Designing a minibinder against Protein S100

The target is Protein S100 from Labeo rohita.

Target sequence: MPSKLEGAMDALITVFHNYSGSEGDKYKLSKGELKELLNSELTDFLTSQKDPMLVEKIMNDLDSNKDNEVDFNEFVVLVAALTVACNDFFQEQQKKKSKDEKKDK

Starting binder sequence: SESSEEDEELREIAREALRLLRENEEKTIRKLAKYVGEEKAREIVRKAIEMLKRAIREGRGLRLAVFNAAALLALVYYSQ

Folding the sequences together gives this model.
Amino acid sequence: MPSKLEGAMDALITVFHNYSGSEGDKYKLSKGELKELLNSELTDFLTSQKDPMLVEKIMNDLDSNKDNEVDFNEFVVLVAALTVACNDFFQEQQKKKSKDEKKDK
Amino acid sequence: SESSEEDEELREIAREALRLLRENEEKTIRKLAKYVGEEKAREIVRKAIEMLKRAIREGRGLRLAVFNAAALLALVYYSQ
């Protein structure tokens, strides 16, 4: 049984609820709370990003219902889209570094 | 060293995440499509699967691949 995978999923839920709670609706994040969550919990990951517009671009794509709040479903969609986009960027950077080290062919 | 044991545990978690995500691929795409459209939903899920396969093979990027898969599986299992 993937207890560690379930742990990761539970951690996502727990982190979401830690930041969504000061308002009466404890299942939604404001845009400000979401940015605080990302900066506090993904600091090392986001610090390595050089495109400060990446998060905003993805949020704009996701905010189809335009309520300025993010429910849990929207949060996990944002996390997945951000992770994929950032991974593509990191992989291109790593490929260039690898070519420099193995240079030549 | 201690990091190599963590890497093996993460690799096993990544294999399980890969299995679950492949089993739930269509459901995940349908749920994502409500937010990003069908074309982007398929791309996100395909890339998540590719990230897992690559991370398992190379032993690098396992945390990121598992984190991404956990988000998608949470959408499937824990959303209404």

All structures and effects on binding described here are computed by a model, and none is measured in an experiment.

Round 1 changes binder L to F at position 32 and K to T at position 34, and predicted binding is essentially unchanged. In helix 1, L32 rests against target V77, and the larger ring also reaches target A80 without evident benefit. Position 34 has no lasting contact either way. The starting design remains the parent sequence, on which further edits are made.

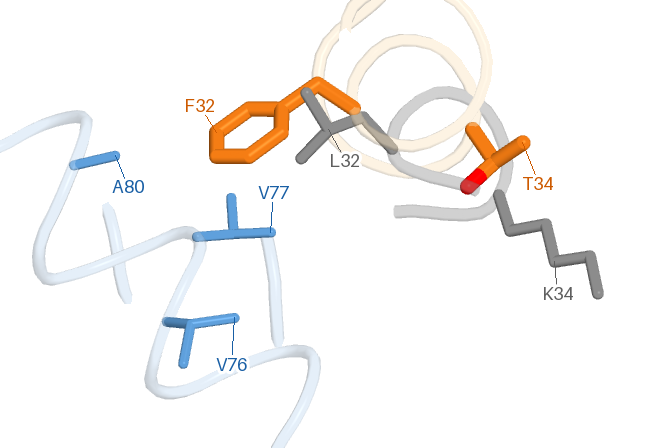
L to F at position 32 and K to T at position 34 with target V76, V77 and A80, showing old side chains in gray, new ones in orange and target residues in blue. These views use one predicted model apiece and draw its polar contacts as dashes; the discussion ignores those that don't recur across predictions.

Round 2 combines R to M at position 60, G to M at position 61 and A to V at position 74. The modelled interface improves. The two loop positions previously had no stable contacts; now M60 grazes target Q94 and M61 lies against target F90. In helix 3, V74 keeps the alanine's contact with target F72 and adds target M9, while binder L75 loosens against target N73. Added hydrophobic contact may explain the gain, though no single edit can be credited. All three enter the parent sequence.

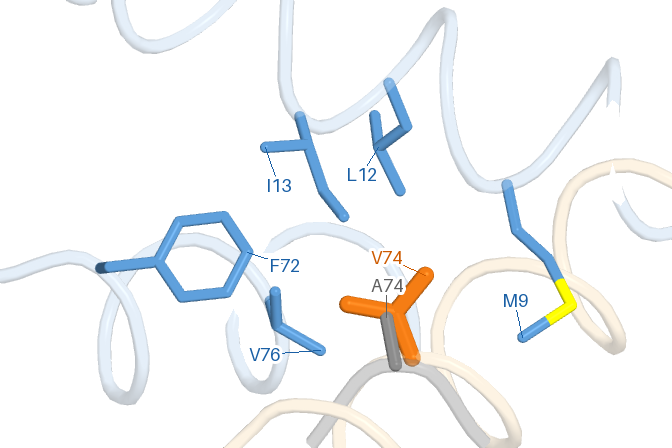
A to V at position 74, with target M9, I13 and F72.

In round 3, E to Q at position 9, L to F at position 64 and L to K at position 73 are predicted to impair binding severely. In the parent sequence, E9 forms a salt bridge with target K4, L64 meets target F45, T83 and N87, and L73 covers target L5 and M9. The variant cannot be placed reliably, so its contacts are unknown. Losing a charge pair and putting lysine beside nonpolar residues are plausible costs.

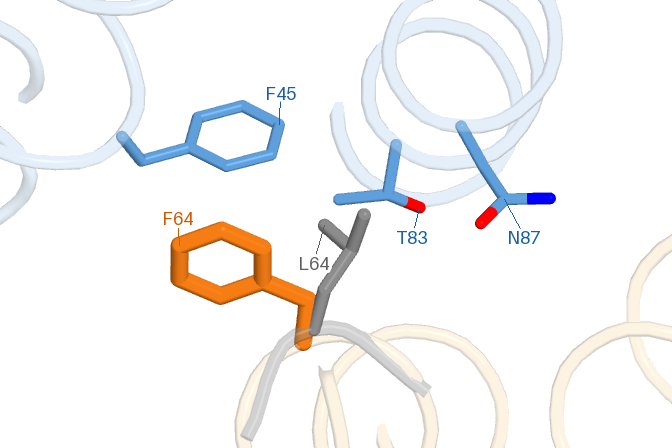
L to F at position 64, overlaid on the earlier design's pose, with target F45, T83 and N87.

Round 4 tries E to I at position 16, M to E at position 51 and Y to D at position 78. Predicted binding is greatly reduced. Beforehand, E16 hydrogen-bonds to target S3, M51 sits against target V84 and N87, and Y78 against target M9 and I13. No dependable arrangement emerges afterwards, perhaps because two carboxylates replace side chains covering largely nonpolar surface.

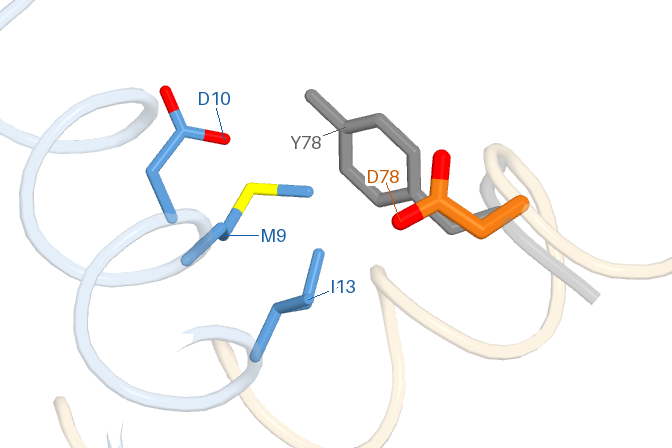
Y to D at position 78, overlaid on the earlier design's pose, with target M9, D10 and I13.

With I to V at position 13 and L to K at position 75, round 5 underperforms badly in silico. Binder I13 normally contacts target K4 and L5, while L75 lightly touches target N73, V76 and V77. The new contacts are uncertain, but a charge beside two valines may be costly to bury.

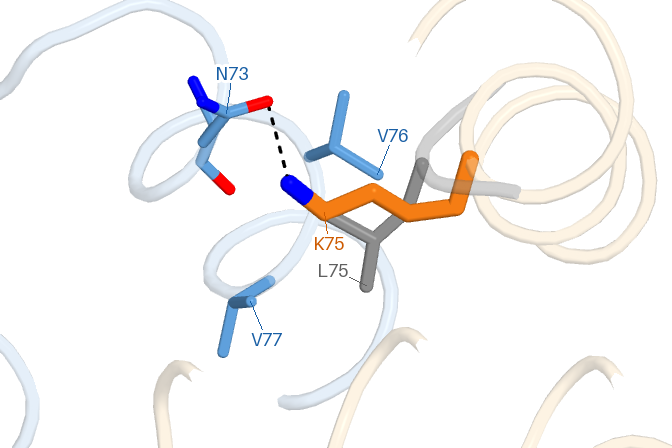
L to K at position 75, with target N73, V76 and V77.

Round 6 makes L to E at position 73, L to Y at position 75 and Y to V at position 77, and the modelled interface deteriorates sharply. All lie in helix 3, where L73 and Y77 share target M9 and L75 sits near target V76 and V77. The model gives no trustworthy placement. Added charge, crowding and reduced cover of target M9 could each contribute.

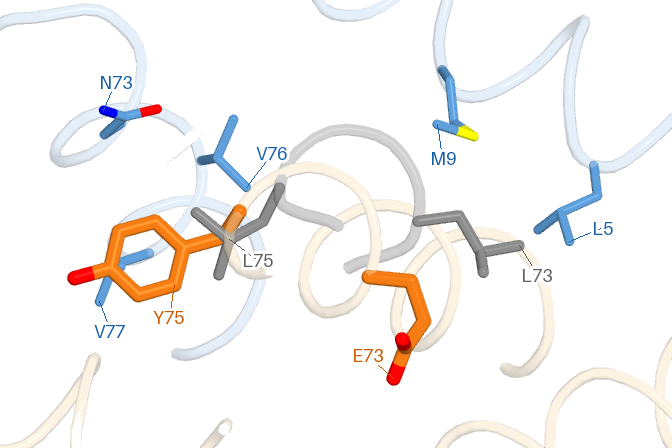
L to Y at position 75 and L to E at position 73, with target L5, M9, V76 and V77.

Round 7 brings A to R at position 17, A to V at position 71 and L to E at position 72, a set computed to be highly unfavorable. The original residues meet target L5, V79 and A80, respectively. The variant's binding geometry is unresolved, but these nonpolar partners offer little to compensate for two new charges.

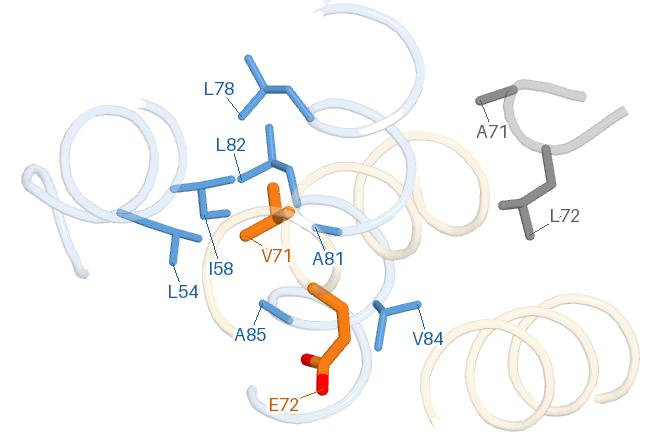
A to V at position 71 and L to E at position 72, overlaid on the earlier design's pose, with target L78, A81, L82 and V84.

Round 8 changes only N to W at position 68, and predicted binding is reduced. In helix 3, N68 nestles against target T83 and hydrogen-bonds to it. With tryptophan, the model cannot settle on a complex. The bulky ring probably cannot reproduce the small amide's fit and hydrogen bond.

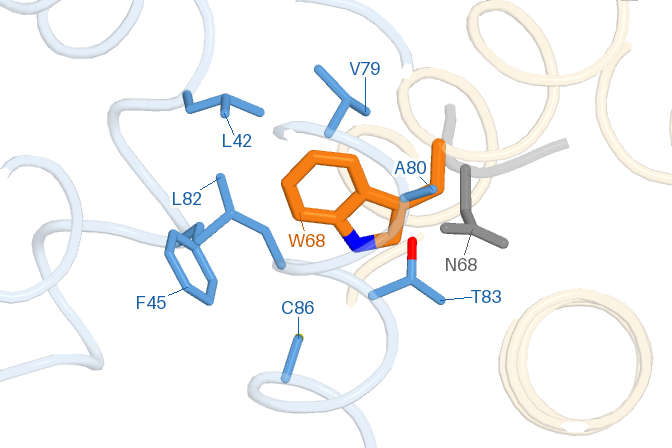
N to W at position 68, with target V79, A80 and T83.

In round 9, M to Y at position 51, R to H at position 63 and L to S at position 64 leave predicted binding about the same. In helix 2, Y51 trades target V84 for T83 and adds a hydrogen bond to target N87. Position 63 makes no steady contact in either form. S64 gives up the leucine's contacts with target F45, T83 and N87, and binder F67 loses target T83. Gains and losses may cancel, and the parent sequence stays that of round 2.

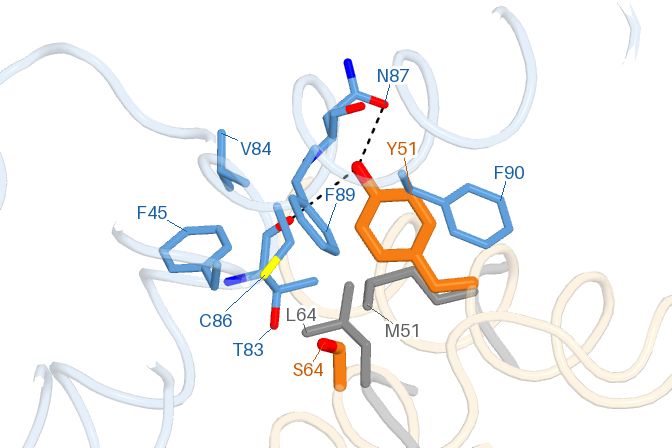
M to Y at position 51 and L to S at position 64, with target F45, T83, V84 and N87.

Round 10 pairs M to R at position 60 with N to I at position 68. The modelled interface deteriorates greatly, leaving no reliable pose. The first edit restores the starting residue where methionine only brushes target Q94. The second removes the amide that bonds to target T83, which seems the likelier cause given round 8.

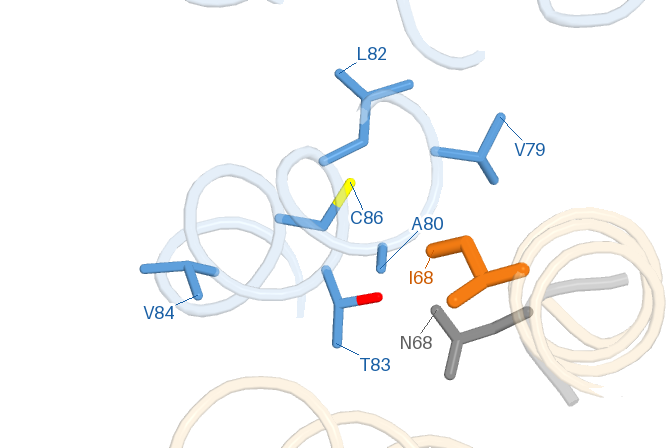
N to I at position 68, with target A80, T83 and C86.

Round 11, L to M at position 75 alone, is predicted to impair binding. The leucine makes only light contact with target N73, V76 and V77, yet the variant has no convincing placement. Those contacts do not explain the loss, although leucine's branched shape may matter.

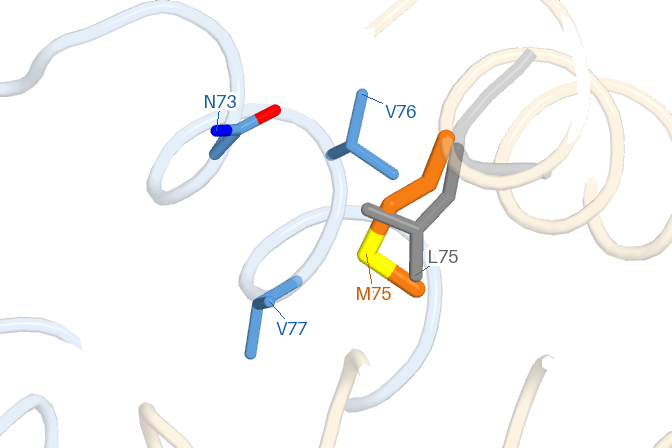
L to M at position 75, with target N73, V76 and V77.

Round 12 introduces I to V at position 13, E to K at position 16 and A to L at position 17, and it strongly underperforms in silico. All three original helix 1 residues touch target L5. Their replacements cannot be located with confidence, but reshaping this patch while reversing a charge may spoil the fit.

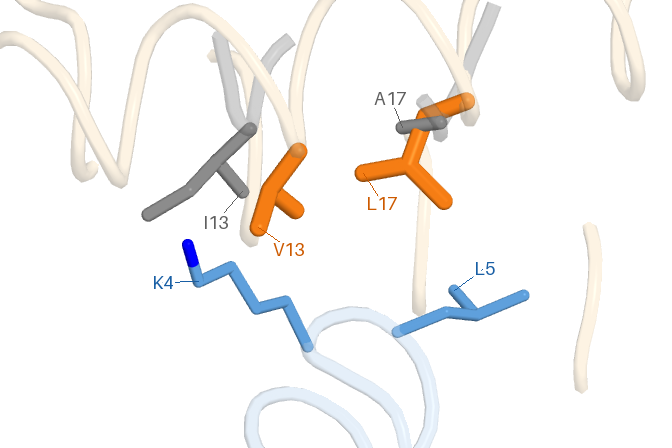
I to V at position 13 and A to L at position 17, with target K4 and L5.

Round 13 changes only F to L at position 67, and predicted binding is greatly improved. In helix 3, F67 contacts target L12, L42, V79 and T83. Leucine keeps these and adds target F45, while binder A71 picks up target V76. The smaller side chain may fit this hydrophobic pocket better and let the helix seat more closely. The edit joins the parent sequence.

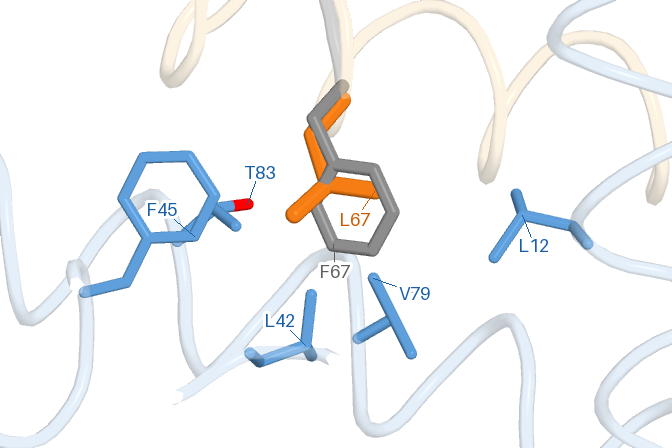
F to L at position 67, with target L12, L42, F45, V79 and T83.

With V to I at position 36 and A to V at position 70, round 14 outperforms the parent sequence in silico. Position 36 only skims target L62 and V77 before and after. A70 scarcely reaches target A8, M9 and L12, whereas V70 packs against them, and binder Y77 regains target M9. Filling space at position 70 is the likelier explanation, though it is not tested alone. Both edits are carried forward.

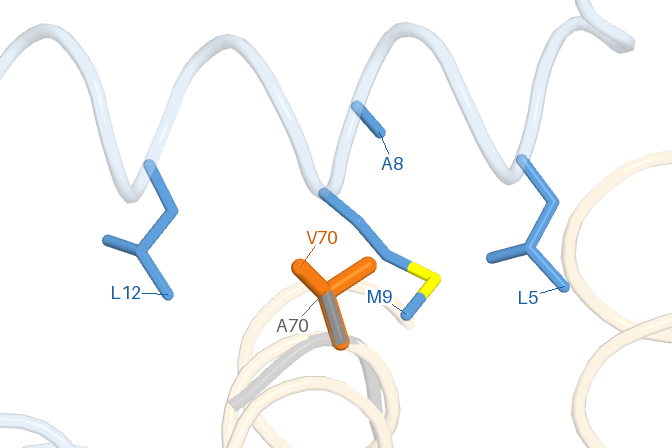
A to V at position 70, with target L5, A8, M9 and L12.

Round 15 combines E to Y at position 9, N to I at position 68 and Q to S at position 80, and is computed to be very unfavorable. Binder E9 pairs with target K4, N68 now hydrogen-bonds to both target T83 and the backbone of target A80, and Q80 just reaches target N73. The variant's pose is uncertain, but losing the salt bridge and those hydrogen bonds could account for the result.

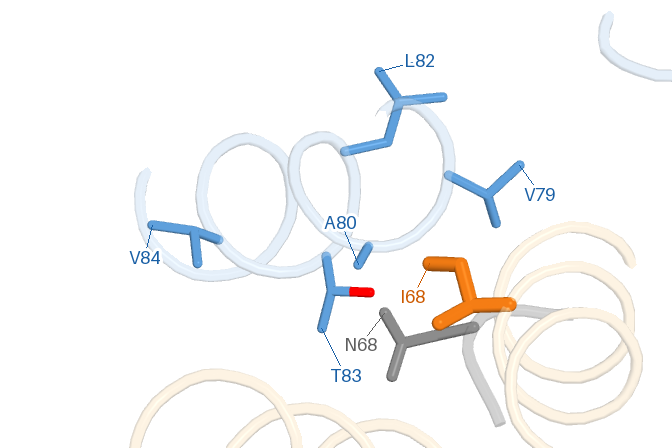
N to I at position 68, with target V79, A80 and T83.

In round 16, Y to F at position 77 leaves the modelled interface about as good as before. Either ring lies against target M9, suggesting that the hydroxyl adds little. The edit is not kept.

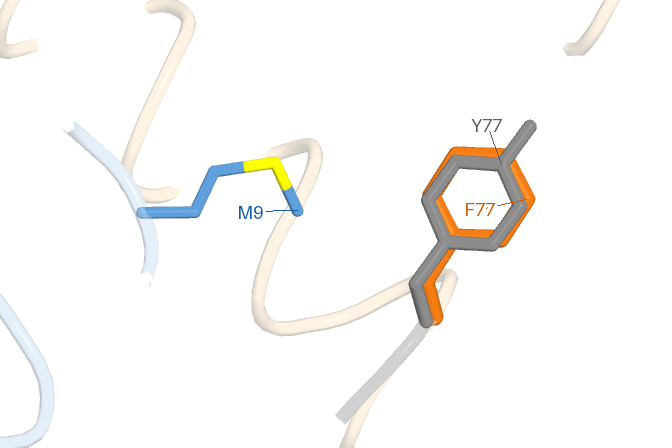
Y to F at position 77, with target M9.

The best design overall comes from round 14 and far outperforms the start in silico, with a confidently modelled interface. Its new residues are I36, M60, M61, L67, V70 and V74.

Final binder sequence: SESSEEDEELREIAREALRLLRENEEKTIRKLAKYIGEEKAREIVRKAIEMLKRAIREGMMLRLAVLNAVALLVLVYYSQ

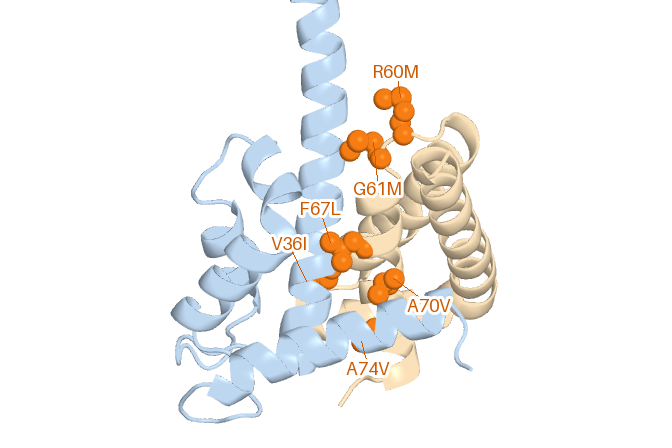
The final complex, with the target in pale blue, the binder in pale orange and side chains that differ from the start as orange spheres.

The predictions favor a binder whose helix 3 presents closely fitted hydrophobic side chains. The clearest preference is leucine over phenylalanine at position 67, facing target L42, F45 and V79. Valines at positions 70 and 74 near target M9, and methionine at position 61 against target F90, are favored as parts of combined edits. Position 68 is best left as asparagine, bonding to target T83 and the A80 backbone, and position 75 as leucine, while position 77 accepts tyrosine or phenylalanine.

Around this core, binder I13, E16 and A17 cover target L5, and binder E9, K47 and R63 form salt bridges with target K4, D88 and D44, although none is tested alone. The predictions disfavor tryptophan or isoleucine at position 68 and even methionine at position 75. On the evidence of combined edits, they also argue against charges at binder positions 17, 51, 72, 73, 75 and 78, which face largely nonpolar target surface.